Interviewer: The target is a nucleoid-associated protein of the YbaB/EbfC family, from unclassified Bacteroidota.

Target sequence: MFNNLLGNLGKAQEKMKEIKDRLETIEVTGEVENVKVIANGNKVIKNIIINDAMMSASQKEELEELLVVAINRSLKNAENVYDAEMKSMAKELMPSMPGMF

Starting nanobody, numbered sequentially: EVQLVESGGGLVQPGGSLRLSCAASGRTDSIKAEAWFRQAPGQEREFVAGINLVLEFTLYADSVRGRFTNSRDNSKNTLYLQMNSLRAEDTAVYYCAAAVGVPDTDIDLPENYDYWGQGTLVTVSS

Predicted complex (target, then binder):
């Protein structure tokens, strides 16, 4: 009985690694006007792309506001993908781990 | 019903570029994911790039990451694949595919796709 629990925990750890490796390759974006932020499914920001038209001192406050919006959109989209993978893992493991769900 | 028509294939030298288009028609509001697959002679169909329209993410095969860009014009219901720095191993028939079921995050599996185009040939040769 204790060995079955350890075996099921080992399966969950292996599946978690597979999901995190897959999430690393998934690309999500957050975009508003002339600002685009690219993140991966592990909620890591990978790139920020700002249109040259926003690169003047008079636009500093607007750019900062747009960056906050674009970053938060990208992180929300990453969270949605992450949550979908976690739900899929929980469903796949449910028959192997009765009593855990 | 959904119909998919690919275009933009052709002959190009190594290092060159091509842009593929996939125009969707019919019940396009039912599409939940779109992808490009390719098949070289004697090989199985392989995933190239895809977009999940529900979860709003893009996935690229490792072999094309950084060289290919997937994009979509929603007003024209058209999926594009910009292919740069082409290599001989990119030679294949390229297929557009669309899913009307919700494939969650598994947009790289061909069995999750309901509709397929006829394919467009890309040849990379000196």
């Amino acid at each position: 009985m204790f060995n079955n629990l350890l075996g099921n925990l080992g399966k969950a750890q292996e599946k978690m690694k597979e999901i995190k490796d897959r999430l690393e390759t998934i690309e999500v974006t957050g975009e508003v006007e002339n600002v685009k932020v690219i993140a991966n499914g592990n909620k890591v920001i990978k790139n920020i792309i700002i249109n040259d038209a926003m690169m003047s001192a008079s636009q500093k406050e607007e750019l900062e506001e747009l960056l906050v919006v674009a970053i938060n959109r990208s992180l929300k989209n990453a969270e949605n993908v992450y949550d979908a993978e976690m739900k899929s893992m929980a469903k796949e493991l449910m028959p192997s781990m009765p009593g855990m769900f | 019903e959904v119909q998919l028509v690919e275009s933009g294939g052709g002959l190009v030298q190594p290092g060159g570029s091509l842009r593929l288009s996939c125009a969707a028609s019919g019940r396009t509001d039912s599409i939940k994911a779109e992808a490009w697959f390719r098949q070289a002679p004697g090989q199985e169909r392989e995933f190239v790039a895809g977009i999940n329209l529900v979860l709003e993410f893009t996935l690229y095969a490792d072999s094309v990451r950084g060289r290919f860009t997937n994009s979509r014009d929603n007003s024209k219901n058209t999926l594009y694949l910009q292919m740069n720095s082409l290599r001989a191993e990119d030679t294949a028939v390229y297929y557009c595919a669309a899913a009307v079921g919700v494939p969650d995050t598994d947009i790289d599996l061909p069995e999750n796709y309901d509709y397929w185009g006829q394919g467009t040939l890309v040849t990379v040769s000196s």

Designer: Nothing here has been made or measured; all structures and binding effects are predictions.

Interviewer: The first trial pairs L59F in the binder's CDR2 with D106L in CDR3. What do the original residues touch?

Designer: L59 rests against the target's T25 and I26, and D106 forms a salt bridge with its R22. Predicted affinity decreases, and the variant cannot be placed reliably. The added bulk or the lost charge could be responsible.

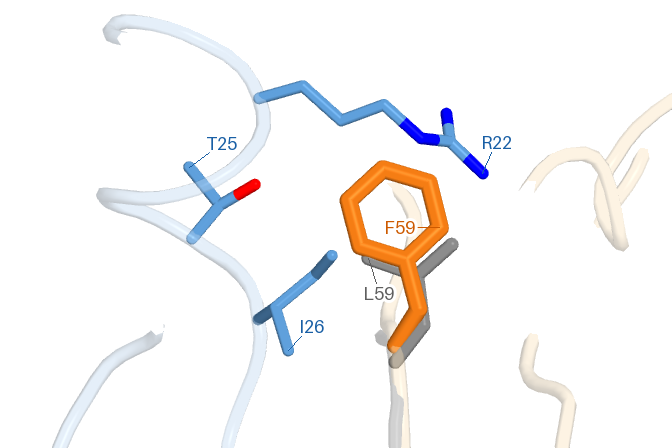
L59F near R22, T25 and I26, with the old side chain gray, the new one orange and target residues blue. These views use one predicted model apiece and draw its polar contacts as dashes; the text follows the consensus of the predictions, so the two can differ.

Interviewer: Back on the starting design, what about L55V with L59A?

Designer: L55, also in CDR2, grazes the target's N80, V81 and A84, while L59 covers T25 and I26. The pair ranks far lower, with no dependable binding geometry. Both side chains shrink, which may sacrifice nonpolar contact.

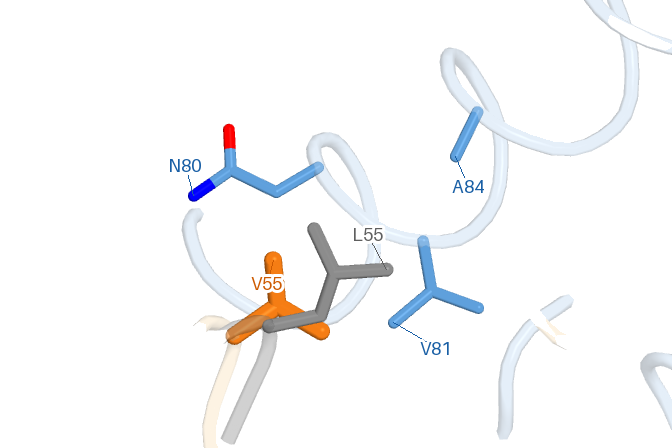
L55V laid onto the earlier pose, beside N80, V81 and A84.

Interviewer: And F57W alone?

Designer: F57, in CDR2, lies against the target's I26 and V81. The mutation is predicted to be highly deleterious, leaving the placement uncertain. Tryptophan is still aromatic, but its larger ring system may not fit between these aliphatic residues.

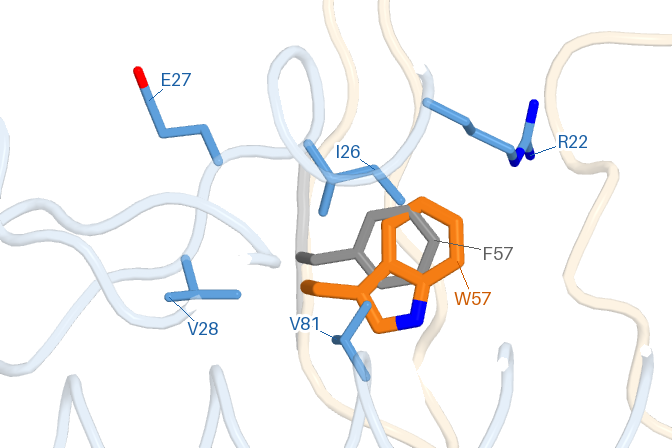
F57W with R22, I26, E27, V28 and V81.

Interviewer: What happens with L59G?

Designer: This removes the side chain that meets T25 and I26, and predicted affinity decreases sharply. No reliable complex emerges. Glycine offers almost no nonpolar surface and may also loosen the backbone.

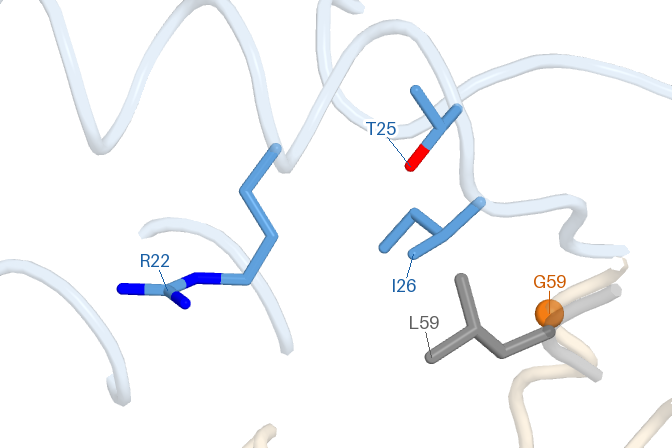
L59G beside R22, T25 and I26.

Interviewer: Suppose F57W is combined with D108Q.

Designer: F57 contacts I26 and V81, and D108, in CDR3, pairs with the target's R22. The variant ranks far lower, with unresolved contacts. Glutamine cannot form a salt bridge, but F57W alone already carries a large penalty, so the cost of D108Q is unknown.

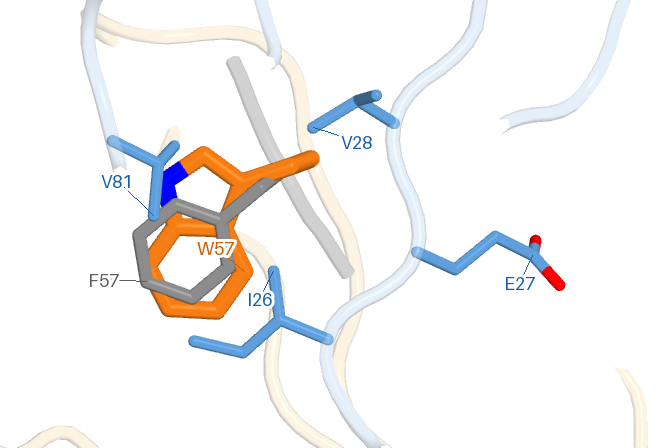
F57W laid onto the earlier pose, near I26, E27, V28 and V81.

Interviewer: How does T58L with D108E fare?

Designer: T58, in CDR2, makes a backbone-to-backbone hydrogen bond with E27 on a target strand, and D108 has its salt bridge to R22. Predicted affinity increases, and this becomes the baseline. L58 keeps the backbone bond and also leans against E27, while E108 retains the salt bridge. Extra buried surface or glutamate's longer reach could explain the gain.

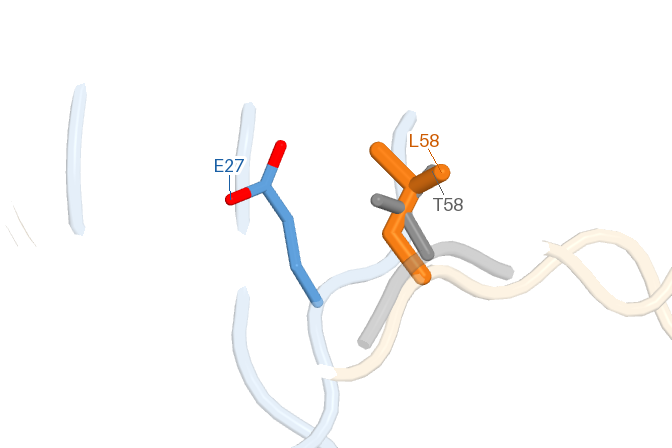
T58L next to the target's E27.

Interviewer: From that baseline, what about L58I and T105S?

Designer: L58 bonds to and lies along E27. T105, in CDR3, hydrogen-bonds with the target's R22 through a backbone interaction and with E85, and it nestles against A84 and E85. The pair is predicted to be harmful. Those hydrogen bonds survive, but the close packing disappears at both positions, suggesting that side-chain shape matters as well as polar bonding.

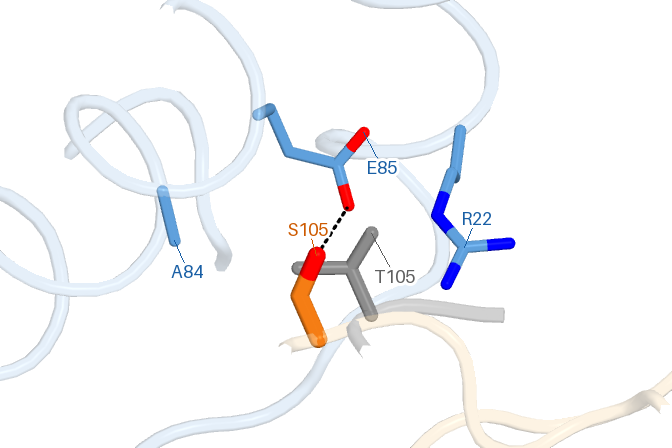
T105S with R22, A84 and E85.

Interviewer: What does N52S do?

Designer: N52, in CDR2, has no persistent contact with the target. The mutation is predicted to be neutral, so the baseline stays. Serine makes no lasting contact either, which fits a mild polar exchange away from the interface.

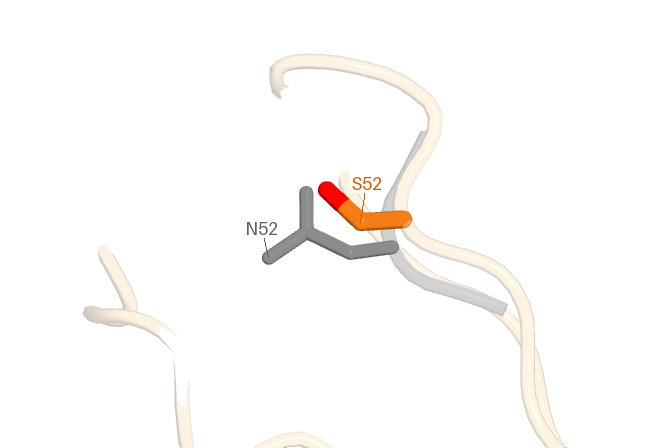
N52S, with no target residue close enough to draw.

Interviewer: And L59P?

Designer: It replaces the leucine against T25 and I26, and is predicted to be severely damaging, with no trustworthy placement. Proline constrains the backbone beside the bond from binder residue 58 to E27. Together with the other changes at 59, this suggests a need for leucine's size and shape.

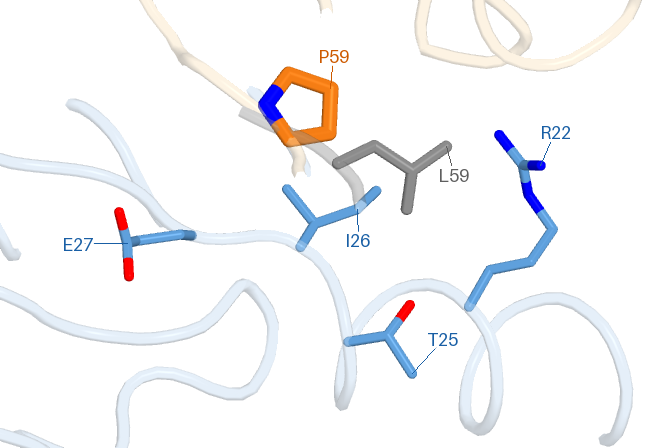
L59P near R22, T25, I26 and E27.

Interviewer: The next trial combines F57R and L58D.

Designer: F57 sits on I26 and V81, and L58 along E27. Predicted affinity decreases steeply, and the binding geometry is unclear. Arginine would bring charge to a hydrophobic patch, and aspartate could repel E27, though their effects cannot be separated.

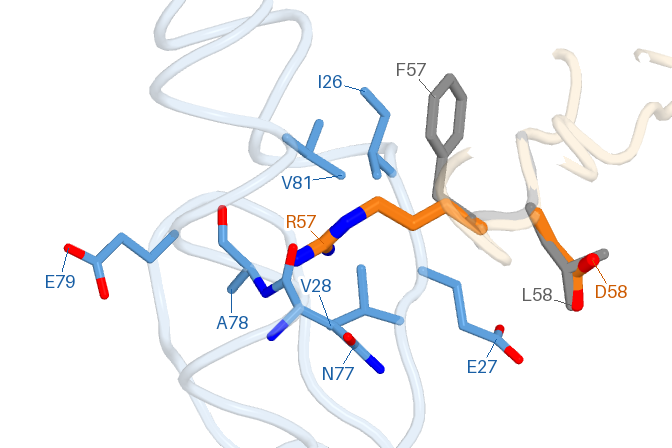
F57R and L58D laid onto the earlier pose, near I26, E27, V28, N77 and V81.

Interviewer: What about F57P by itself?

Designer: The ring touching I26 and V81 goes, and the design ranks far lower, without a credible placement. Proline probably cannot fill the same space, and it may distort the adjoining backbone.

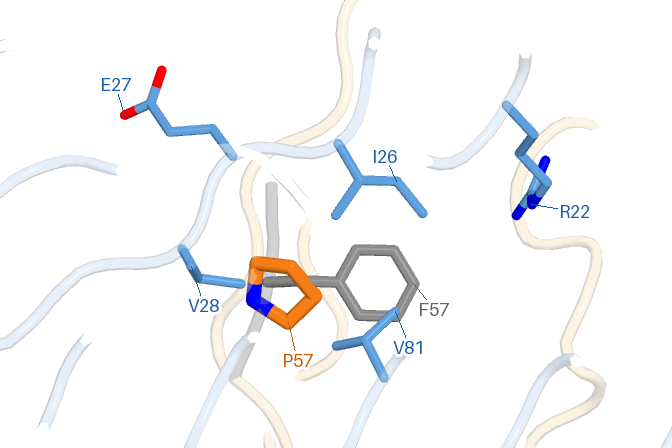
F57P laid onto the earlier pose, with R22, I26, E27, V28 and V81.

Interviewer: How about L55W with L58Y?

Designer: In the baseline, L55 touches the target's A84, and L58 its E27. Together the mutations are predicted to be very harmful, and the contacts cannot be read reliably. Either large aromatic group might crowd the interface.

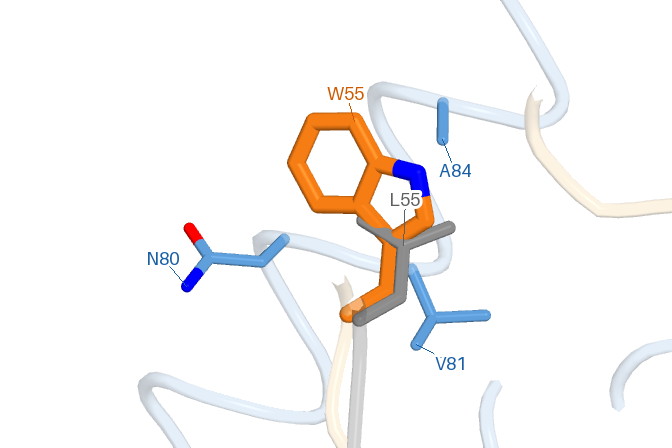
L55W beside N80, V81 and A84.

Interviewer: And F57K with T105Y?

Designer: F57 covers I26 and V81, while T105 bonds with R22 and E85 and fits against A84 and E85. This ranks far lower, again with an uncertain complex. Lysine is a poor chemical match for a nonpolar patch, and tyrosine may be too large for threonine's place; either could be the cause.

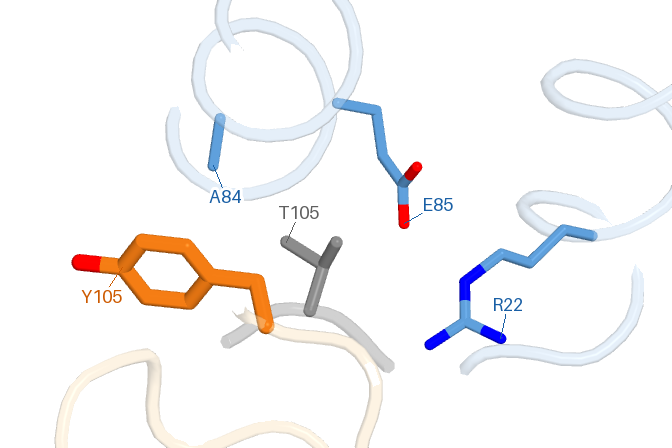
T105Y laid onto the earlier pose, near R22, A84 and E85.

Interviewer: What comes of F57D with E108D?

Designer: F57 meets I26 and V81, and E108 pairs with R22. The combination is predicted to be strongly deleterious, with no settled geometry. Aspartate at 108 forms the salt bridge in the starting design, so a charge replacing the phenyl ring is the likelier cause.

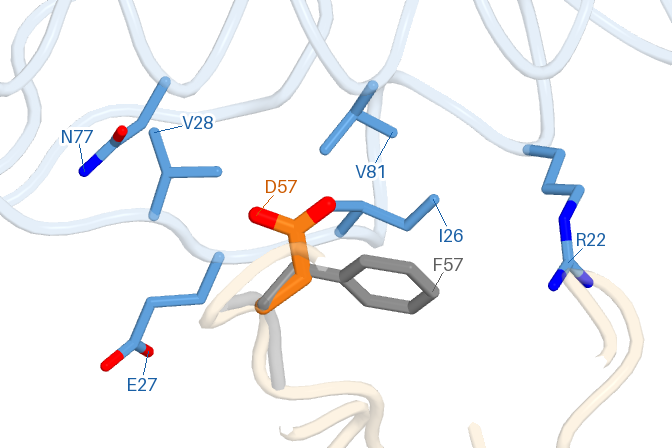
F57D laid onto the earlier pose, with R22, I26, V28, N77 and V81.

Interviewer: What about E56P with D106Y?

Designer: E56, in CDR2, only brushes the target's V28 and N77, and D106 has a salt bridge with R22. The pair is predicted to be beneficial and is carried forward as the baseline. P56 lightly touches V28, N77 and V81, and Y106 lies against R22. The binder's L55 gains a backbone hydrogen bond to N80 and contact with V81.

Proline may steady the loop, and an aromatic ring can suit arginine while E108 still supplies the opposite charge. Neither mutation is isolated, so neither gets sole credit.

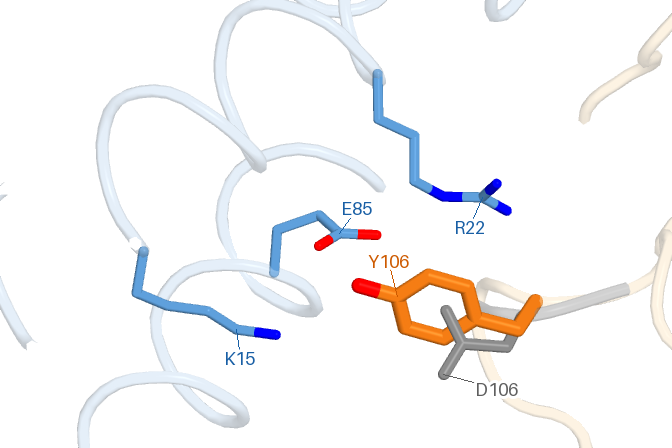
D106Y with K15, R22 and E85.

Interviewer: On that baseline, what does N112R do?

Designer: N112, in CDR3, makes no sustained target contact. The mutation is predicted to be advantageous and joins the baseline. R112 makes no sustained contact either. Elsewhere, T105 gains a hydrogen bond to R22, and L55 loses contact with A84. An indirect effect on the loop is possible, but the contacts do not clearly explain the result.

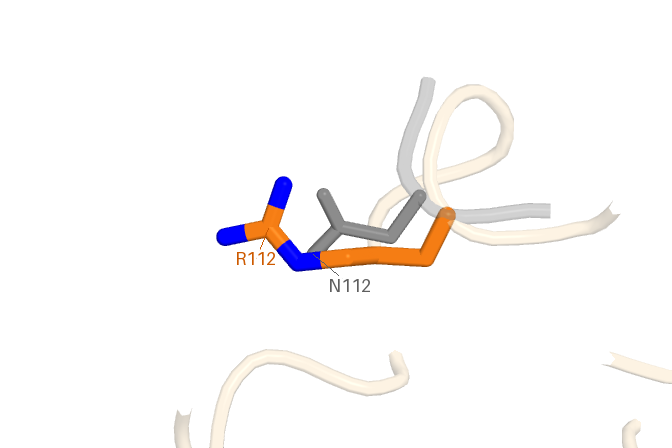
N112R, with no target residue near enough to show.

Interviewer: And L55A?

Designer: L55 now has a backbone hydrogen bond to N80 and fits against N80 and V81. Predicted affinity decreases substantially. A55 only skims N77, N80 and V81, its backbone bond is gone, and T105 loses its added bond to R22. Leucine's bulk probably helps seat the loop against this helix.

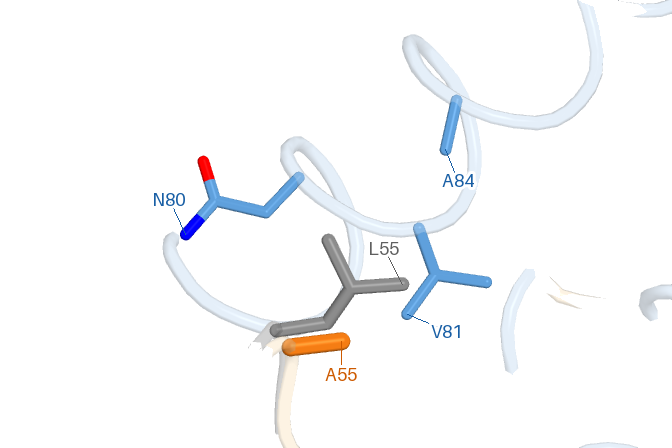
L55A beside N80, V81 and A84.

Interviewer: Which design is best overall?

Designer: The one carrying E56P, T58L, D106Y, D108E and N112R. It ranks far higher than the start, although its predicted interface is only moderately confident.

Final sequence: EVQLVESGGGLVQPGGSLRLSCAASGRTDSIKAEAWFRQAPGQEREFVAGINLVLPFLLYADSVRGRFTNSRDNSKNTLYLQMNSLRAEDTAVYYCAAAVGVPDTYIELPERYDYWGQGTLVTVSS

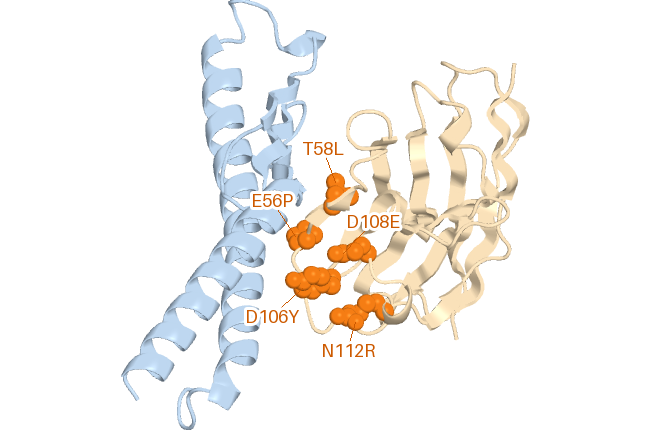
The final complex, with the target pale blue, the binder pale orange and side chains that differ from the start as orange spheres.

Interviewer: What does this target want from a binder?

Designer: The predictions favor a closely fitted, nonpolar CDR2: L55 against the target's N80 and V81, F57 against I26 and V81, and L59 against T25 and I26. Between them, P56 meets N77, and L58 adds side-chain contact to its backbone bond with E27. The binder's framework R65 bonds to the backbone of T25.

In CDR3, they favor surrounding the target's R22 with an acidic E108, an aromatic Y106 and a small, hydrogen-bonding T105 that also reaches E85. Arginine is favored at binder position 112, for unclear reasons.

They argue against shrinking L55 or L59, and against tryptophan at 57 or proline at 57 or 59. On the less direct evidence of paired mutations, also avoid charge at 57 or 58 and bulky rings at 55, 58, 59 or 105.